The starting design was a nanobody (VHH) of 126 residues, set against the helices and adjoining loops of an HTH luxR-type domain-containing protein from an unclassified Saccharothrix. The target sequence may represent just one domain of that protein. All structures and binding outcomes described here were predicted by computation, and none was measured in an experiment.

Target sequence: MIAETAGTGSHENAPEDAKSPALSQREEQVLRHVARGLTHGQIARILGISQHTVDTYIKRIRTKMTLGNKAELTRAALEYEAALT

Starting nanobody: QVQLQESGGGLVQAGGSLTLSCAVSGLTSRIFDVGWFRQAPGKEREFVAAIAGVGGSTYYTDSVKGRFTISRDNAKNTVFLQMNSLKPEDTAVYYCAASRRILGRYGYREDLYDYWGQGTQVTVSS

Modelled complex:
Amino acid sequence: MIAETAGTGSHENAPEDAKSPALSQREEQVLRHVARGLTHGQIARILGISQHTVDTYIKRIRTKMTLGNKAELTRAALEYEAALT
Amino acid sequence: QVQLQESGGGLVQAGGSLTLSCAVSGLTSRIFDVGWFRQAPGKEREFVAAIAGVGGSTYYTDSVKGRFTISRDNAKNTVFLQMNSLKPEDTAVYYCAASRRILGRYGYREDLYDYWGQGTQVTVSS
């Protein structure tokens, strides 16, 4: 059987590393852009992916890090950015 | 070379308190999750508590909720486990562990940790 993946679009949907319990490198990249105050659309353009895929990454970050709202996400993102410096 | 050093263990009477420390050195980033695990004689090592390196989220096994508090001093790369209302069943060797990845809510999984300390004995007498 030839694998037909048109409906799952590898780069439009979050990649398979989403099943890993640890925060992925891509999720960390997204978190850094959140710290910079970028909108989801701006992040999507920078990373070359759809906004839907960015939204999926954000949802995964919030689930993995137990961040219940946007304010908590933003705080975590700022802490991540500060820890890099 | 990454090194984890536990301290603060000892003998304490039931109802007492102890604070364990885990000093982490050799990591180039302060972005690391820390977990505490314990192993009583003849039992499997079990999860106690974890703190995320970012966001400050904490996680506890049910048997220690309300009695133990994990916290972190980012300036010193040191993680603390405050243990209050200690019971004889808390007697164990306590290990700290660190992961280079952000584990968040999955910090209970010992297989995700890259580095381990040597352990510190906590003994709670009745």

Residues are numbered sequentially along each chain, without an antibody numbering scheme. The nanobody engaged the target with all three CDRs. In CDR1, R30 and I31 rested on the helical patch formed by target Y80, A83 and L84. In CDR2, V54 lay among target M65, A76, E79 and Y80, while G55, S57 and Y59 made hydrogen bonds to target E79, M65 and T66, respectively. CDR3 ran along the target loop from P21 to L23 and reached target T63, K64, M65 and Y80. Each mutant was made from, and compared with, the best design up to that point, called the parent.

The substitution R109→P was predicted to be unfavorable for binding to the target. In the parent, this CDR3 arginine only grazed target P21. The mutant could not be placed reliably on the target, so its contacts were unknown. With so little direct contact to lose, the cause may have lain within the loop, since proline restricts backbone rotation and removes an amide hydrogen.

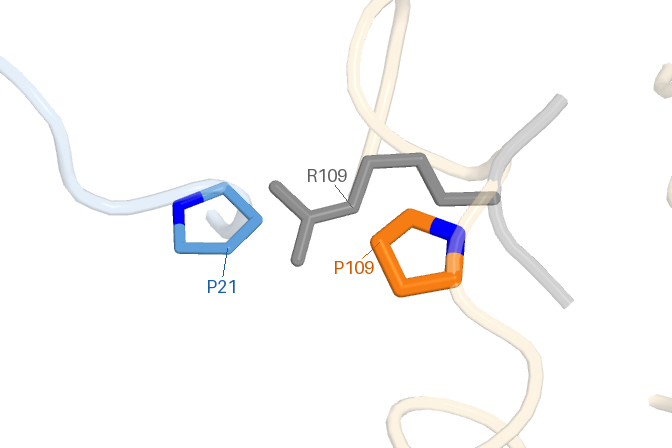
R109→P is shown near target P21, with the old side chain in gray, the new one in orange and target residues in blue, as in the other close-ups. These views use one predicted model apiece and draw its polar contacts as dashes; the text follows the consensus of the predictions, so the two can differ.

The binder was changed by G55→W, and predicted binding was impaired. The backbone of this CDR2 glycine had formed a hydrogen bond with target E79, whereas the mutant had no dependable binding mode. Glycine permits close approach and unusual backbone angles, and a bulky indole could have interfered with either.

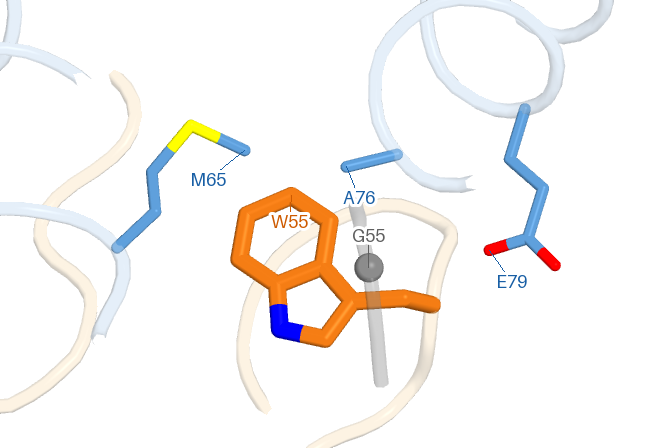
G55→W is shown with target M65, A76 and E79.

In comparison to the parent, the mutant carrying R30→S + R101→M showed a loss of predicted affinity. R30 in CDR1 had rested against target A83, and R101 in CDR3 had lain on target A22 and hydrogen-bonded to the backbone of L23. The mutant's position was uncertain. Serine has little reach, and methionine lacks arginine's hydrogen-bond donors, but the effects of the two substitutions could not be separated.

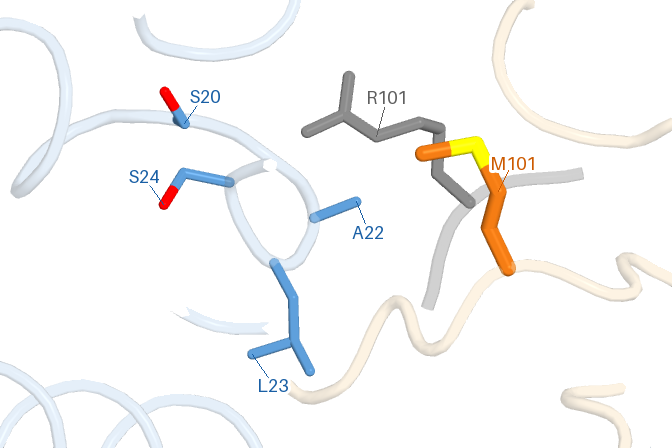
R101→M is shown with target S20, A22, L23 and S24.

The pair G56→D + Y106→F was unfavorable in the prediction. Binder G56 had sat at the edge of contact with target E79, and the ring of binder Y106 had lain against target P21. No trustworthy arrangement emerged for the mutant. Aspartate would bring a negative charge close to the glutamate, a plausible source of repulsion. Phenylalanine retains the ring, though the loss of the tyrosine hydroxyl may also have mattered.

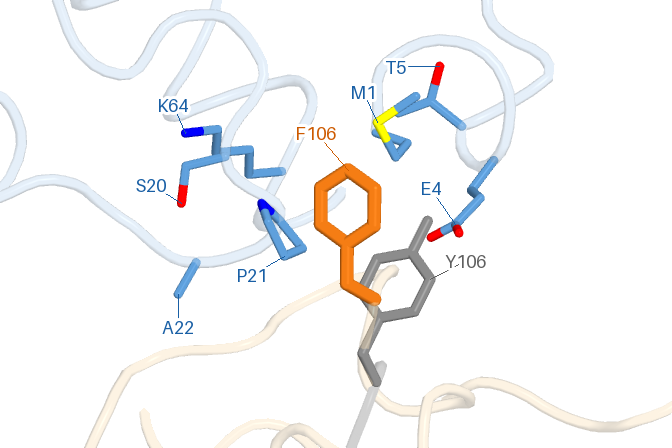
Y106→F is shown with nearby target residues, including S20, P21, A22 and K64.

When the binder was changed by Y59→E + Y106→S, the computed result was weaker binding. Y59 in CDR2 had both touched and hydrogen-bonded to target T66, while Y106 had covered target P21. With both rings gone, the binder's placement was unresolved. Aromatic rings pack well against proline, and serine could offer little of that surface, although the new charge at position 59 was an equally possible cause.

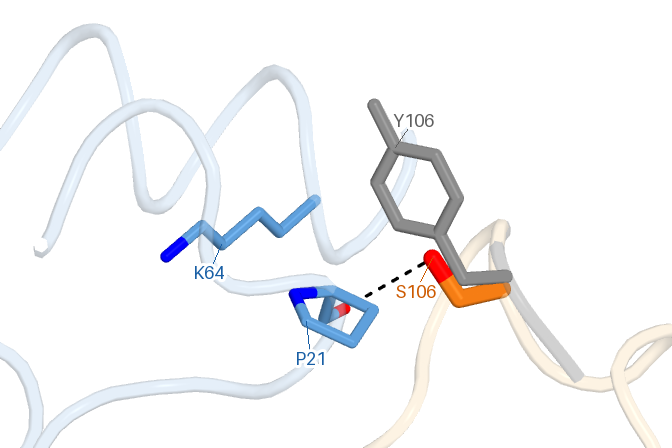
Y106→S is shown with target P21 and K64.

Relative to the parent, the V54→D mutant lost predicted affinity. The CDR2 valine had nestled among target M65, A76, E79 and Y80, and no reliable complex was obtained with aspartate. The two side chains are similar in size, which suggested a chemical mismatch. A carboxylate here would have to shed water in largely nonpolar surroundings, next to the like charge of E79.

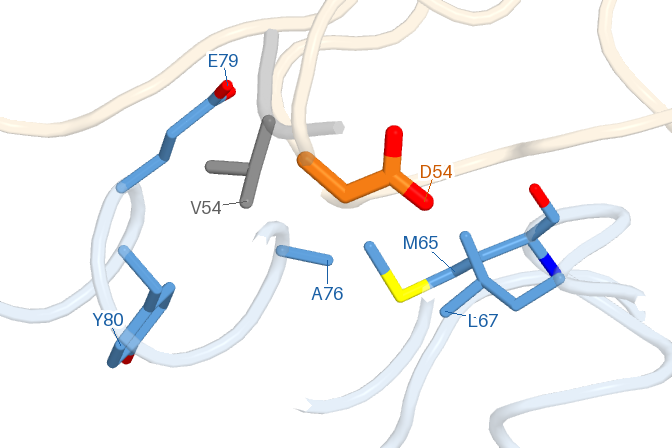
V54→D, laid onto the parent's pose, is shown with target M65, L67, A76, E79 and Y80.

G104→A had an unfavorable effect on modelled binding. This CDR3 glycine had made only glancing contact with target K64, and the mutant's contacts could not be established. Position 104 lies between binder I102 and R105, both of which formed backbone hydrogen bonds with the target. Even an added methyl group may have disturbed the turn that held them in place.

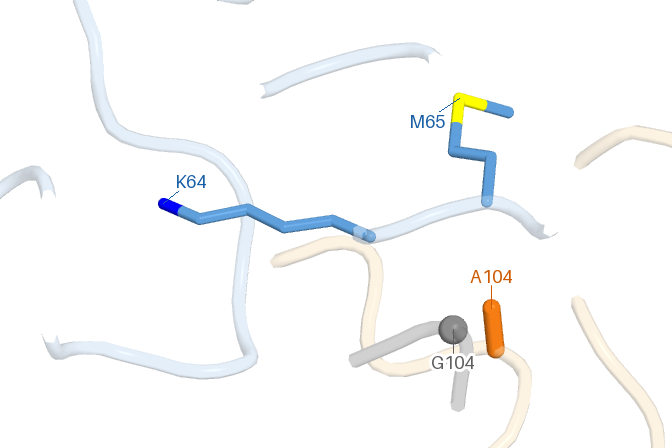
G104→A is shown with target K64 and M65.

The binder was changed by Y59→T, with no net effect on predicted binding. The tyrosine's packing and hydrogen bond with target T66 disappeared, and the shorter threonine made no persistent contact. Binder S57 also lost its hydrogen bond to the backbone of target M65, and binder R105 its packing on T63. Meanwhile, binder R30 gained hydrogen bonds to the backbone of target A82 and A83. These gains may have offset the losses, and the tyrosine appeared dispensable in this parent. Having brought no advantage, the substitution was not kept.

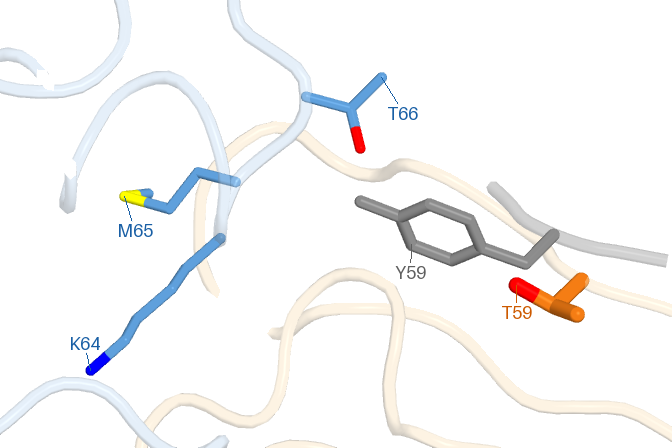
Y59→T is shown with target K64, M65 and T66.

Compared with the parent, the mutant bearing I31→Q + R105→S had lower predicted affinity. I31 in CDR1 had covered target Y80, A83 and L84. R105 in CDR3 had lain along target T63 and K64, with a hydrogen bond between its backbone and that of K64. The mutant could not be positioned with confidence. Glutamine is a polar partner for a hydrophobic patch, and serine lacks the long arginine stem available for packing, so either could have been responsible.

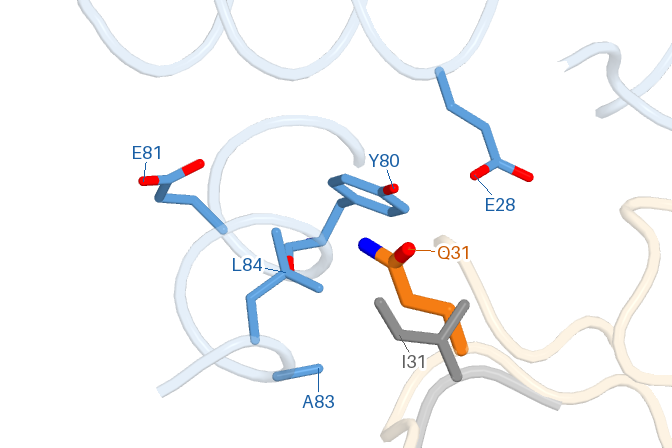
I31→Q, laid onto the parent's pose, is shown with target E28, Y80, E81, A83 and L84.

The combination V54→Y + R101→W was computed to be unfavorable. It put large aromatic groups in place of the valine seated beside target M65 and Y80 and the arginine lying on target A22. The resulting binding mode was undetermined. Crowding at the partly enclosed position 54 was a reasonable explanation, but the tryptophan could have contributed as well.

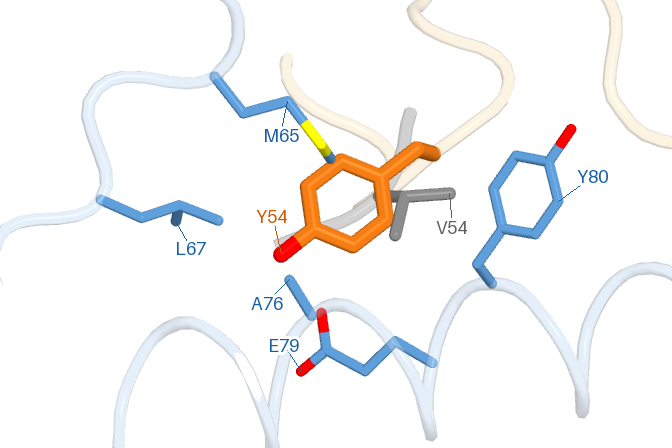
V54→Y is shown with target M65, L67, A76, E79 and Y80.

The binder was changed by S57→N + L103→F, and predicted binding was enhanced. Serine 57 had hydrogen-bonded to the backbone of target M65, whereas asparagine reached the backbone of both M65 and T66. In CDR3, phenylalanine 103 rested on target A22, as leucine had. The longer amide seemed suited to the exposed target backbone, and the ring may have offered a broader nonpolar face, though neither substitution was tested alone. This mutant became the parent.

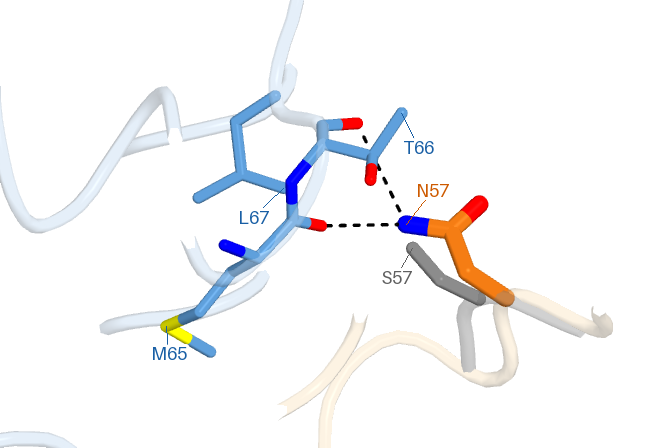
S57→N is shown with target M65, T66 and L67.

Against this new parent, the mutant carrying R105→G + R109→E showed a large loss of predicted affinity. Binder R105 had packed along target T63 and K64 and bonded to the K64 backbone, while R109 had merely brushed target P21. The mutant had no well-defined position on the target. Glycine can still form backbone hydrogen bonds, but it removes side-chain packing and loosens a loop. The accompanying charge reversal may have unsettled CDR3 further.

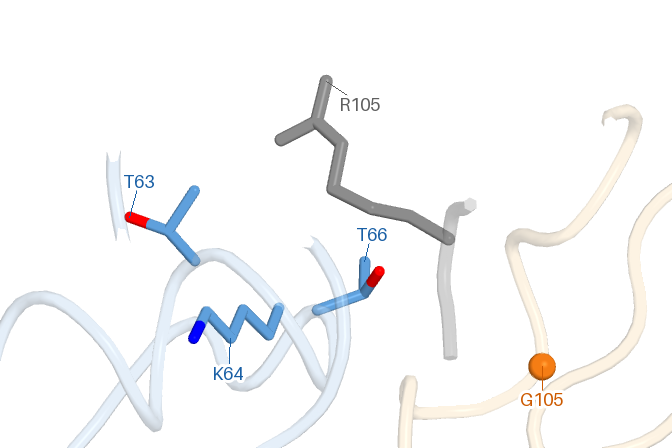
R105→G, laid onto the parent's pose, is shown with target T63, K64 and T66.

V34→M was strongly favorable for predicted binding. Neither valine nor methionine at this CDR1 position made lasting contact with the target, but the neighboring residues exchanged roles. Binder I31 left target Y80, A83 and L84, and binder F32 came to rest on Y80 and A83. Position 34 usually points into the core of a nanobody, so the longer methionine probably reshaped CDR1 from beneath, presenting an aromatic ring to the target helix. The substitution was carried forward into the new parent.

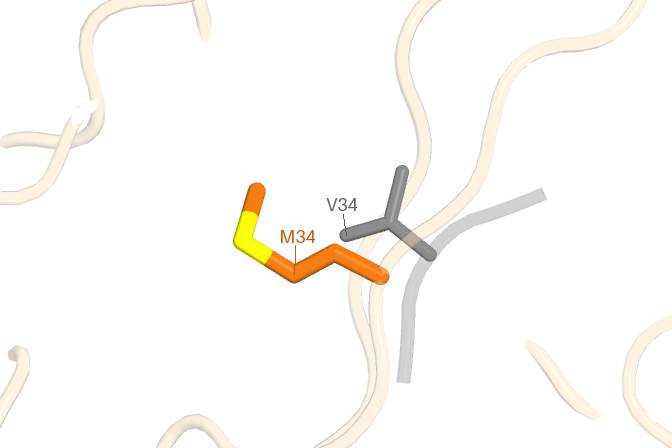
V34→M is shown with no target residue close enough to be drawn.

The binder, now containing M34, was changed by R105→G + R109→E, and predicted binding was again severely impaired. As before, the substitutions removed the side chain lying on target T63 and K64 and reversed a charge near target P21, and no credible complex resulted. The rearranged CDR1 evidently did not compensate for these changes in CDR3.

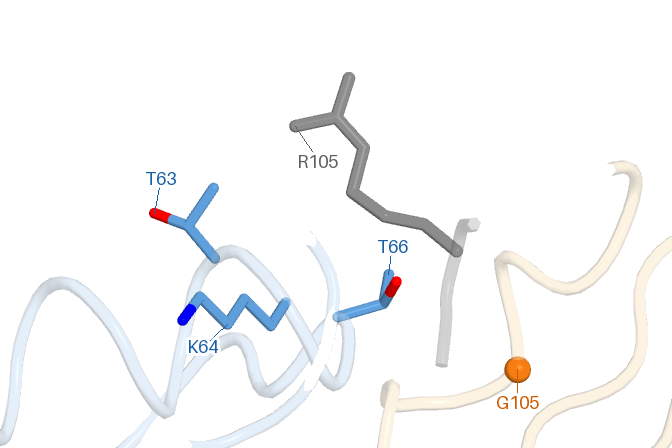
R105→G, laid onto the pose of the M34 parent, is shown with target T63, K64 and T66.

In comparison to the parent, the R101→V + I102→V mutant suffered a large drop in predicted affinity. Binder R101 had rested on target A22. Binder I102 had paired its backbone with that of target L23 while its side chain touched L23, M65 and Y80, bridging separate stretches of the target chain. The mutant's contacts were indeterminate. Valine is only one carbon smaller than isoleucine, but that could matter at a close-fitting junction. Shortening R101 may have cost as much or more.

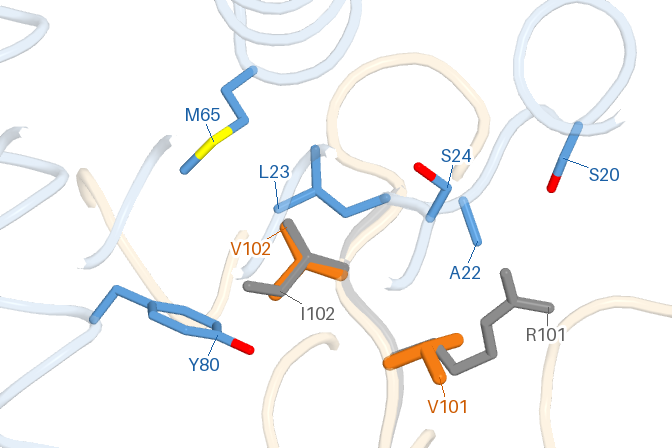
R101→V + I102→V is shown with target S20, A22, L23, S24, M65 and Y80.

The pair G56→S + N57→K proved favorable in the prediction. Serine 56, like the glycine before it, scarcely met target E79. Lysine 57 gave up the asparagine's hydrogen bonds to the target backbone, lay across target T66 and formed a salt bridge with target E72. Binder V54 also lost contact with target M65. Lysine's nonpolar stem and charged tip suited this surface and offered the likelier explanation, although a contribution from serine could not be excluded. Both substitutions passed into the parent.

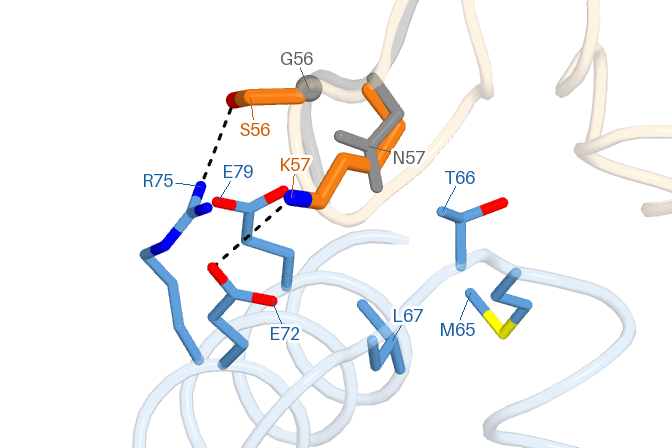
G56→S + N57→K is shown with target M65, T66, L67, E72, R75 and E79.

The binder was changed by F32→L, and a severe impairment of predicted binding followed. The phenylalanine had packed against target Y80 and A83, whereas leucine maintained no contact with the target. In CDR2, binder Y59 also lost a hydrogen bond that it made in the parent to the backbone of target M65. Hydrophobicity alone thus seemed insufficient at position 32, where the reach and flat face of the ring probably mattered. The parent was retained.

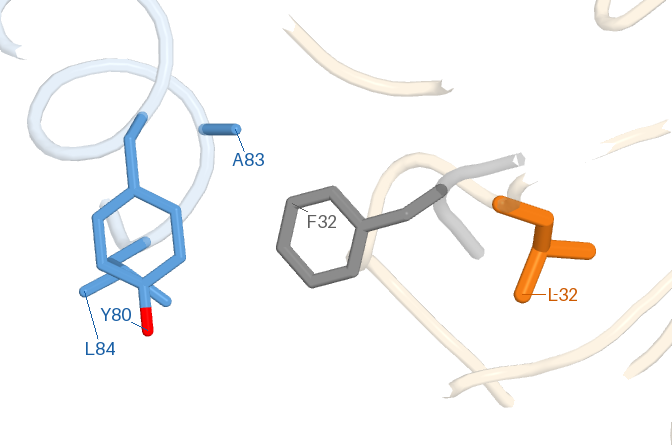
F32→L is shown with target Y80, A83 and L84.

The best design overall differed from the start by V34→M + G56→S + S57→K + L103→F, with position 57 having passed through asparagine. It was predicted to bind far better than the starting nanobody, and its interface was modelled with confidence.

Final nanobody: QVQLQESGGGLVQAGGSLTLSCAVSGLTSRIFDMGWFRQAPGKEREFVAAIAGVGSKTYYTDSVKGRFTISRDNAKNTVFLQMNSLKPEDTAVYYCAASRRIFGRYGYREDLYDYWGQGTQVTVSS

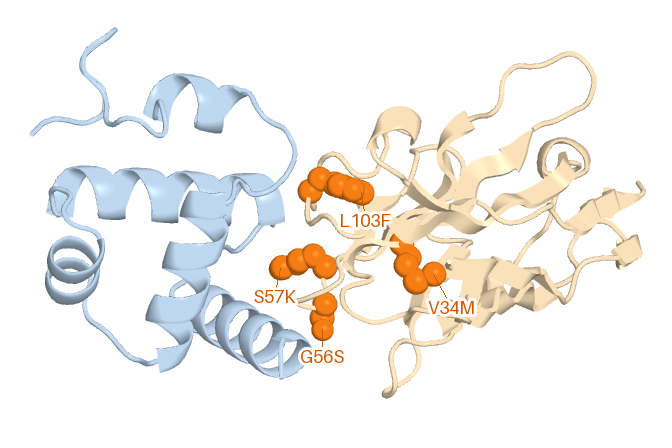
The whole final complex is shown with the target in pale blue, the binder in pale orange and the side chains that differ from the start as orange spheres.

Taken together, the predictions favored a binder that surrounded target Y80 with well-fitted nonpolar groups: an aromatic ring at position 32, a compact valine at 54 and an isoleucine at 102, which also paired its backbone with target L23. Methionine at 34 appeared to support this arrangement indirectly. Toward target T66 and E72, they favored a long, positively charged side chain at 57, alongside serine at 56. Y59 also bonded to this region, though it had been replaceable in the starting design. In CDR3, R101 and F103 covered target A22, Y106 and L112 covered P21, and R105 lay along T63 and K64. The evidence for particular side chains at 101, 102, 103, 105 and 106 came only from paired substitutions and was correspondingly less certain.

The predictions disfavored acidic residues near target E79, most clearly at binder position 54, as well as leucine in place of the ring at 32 and shortened side chains at the CDR3 contacts. They also argued against tryptophan at 55, alanine at 104 and proline at 109, positions where the shape of the loop probably counted for more than side-chain contact with the target.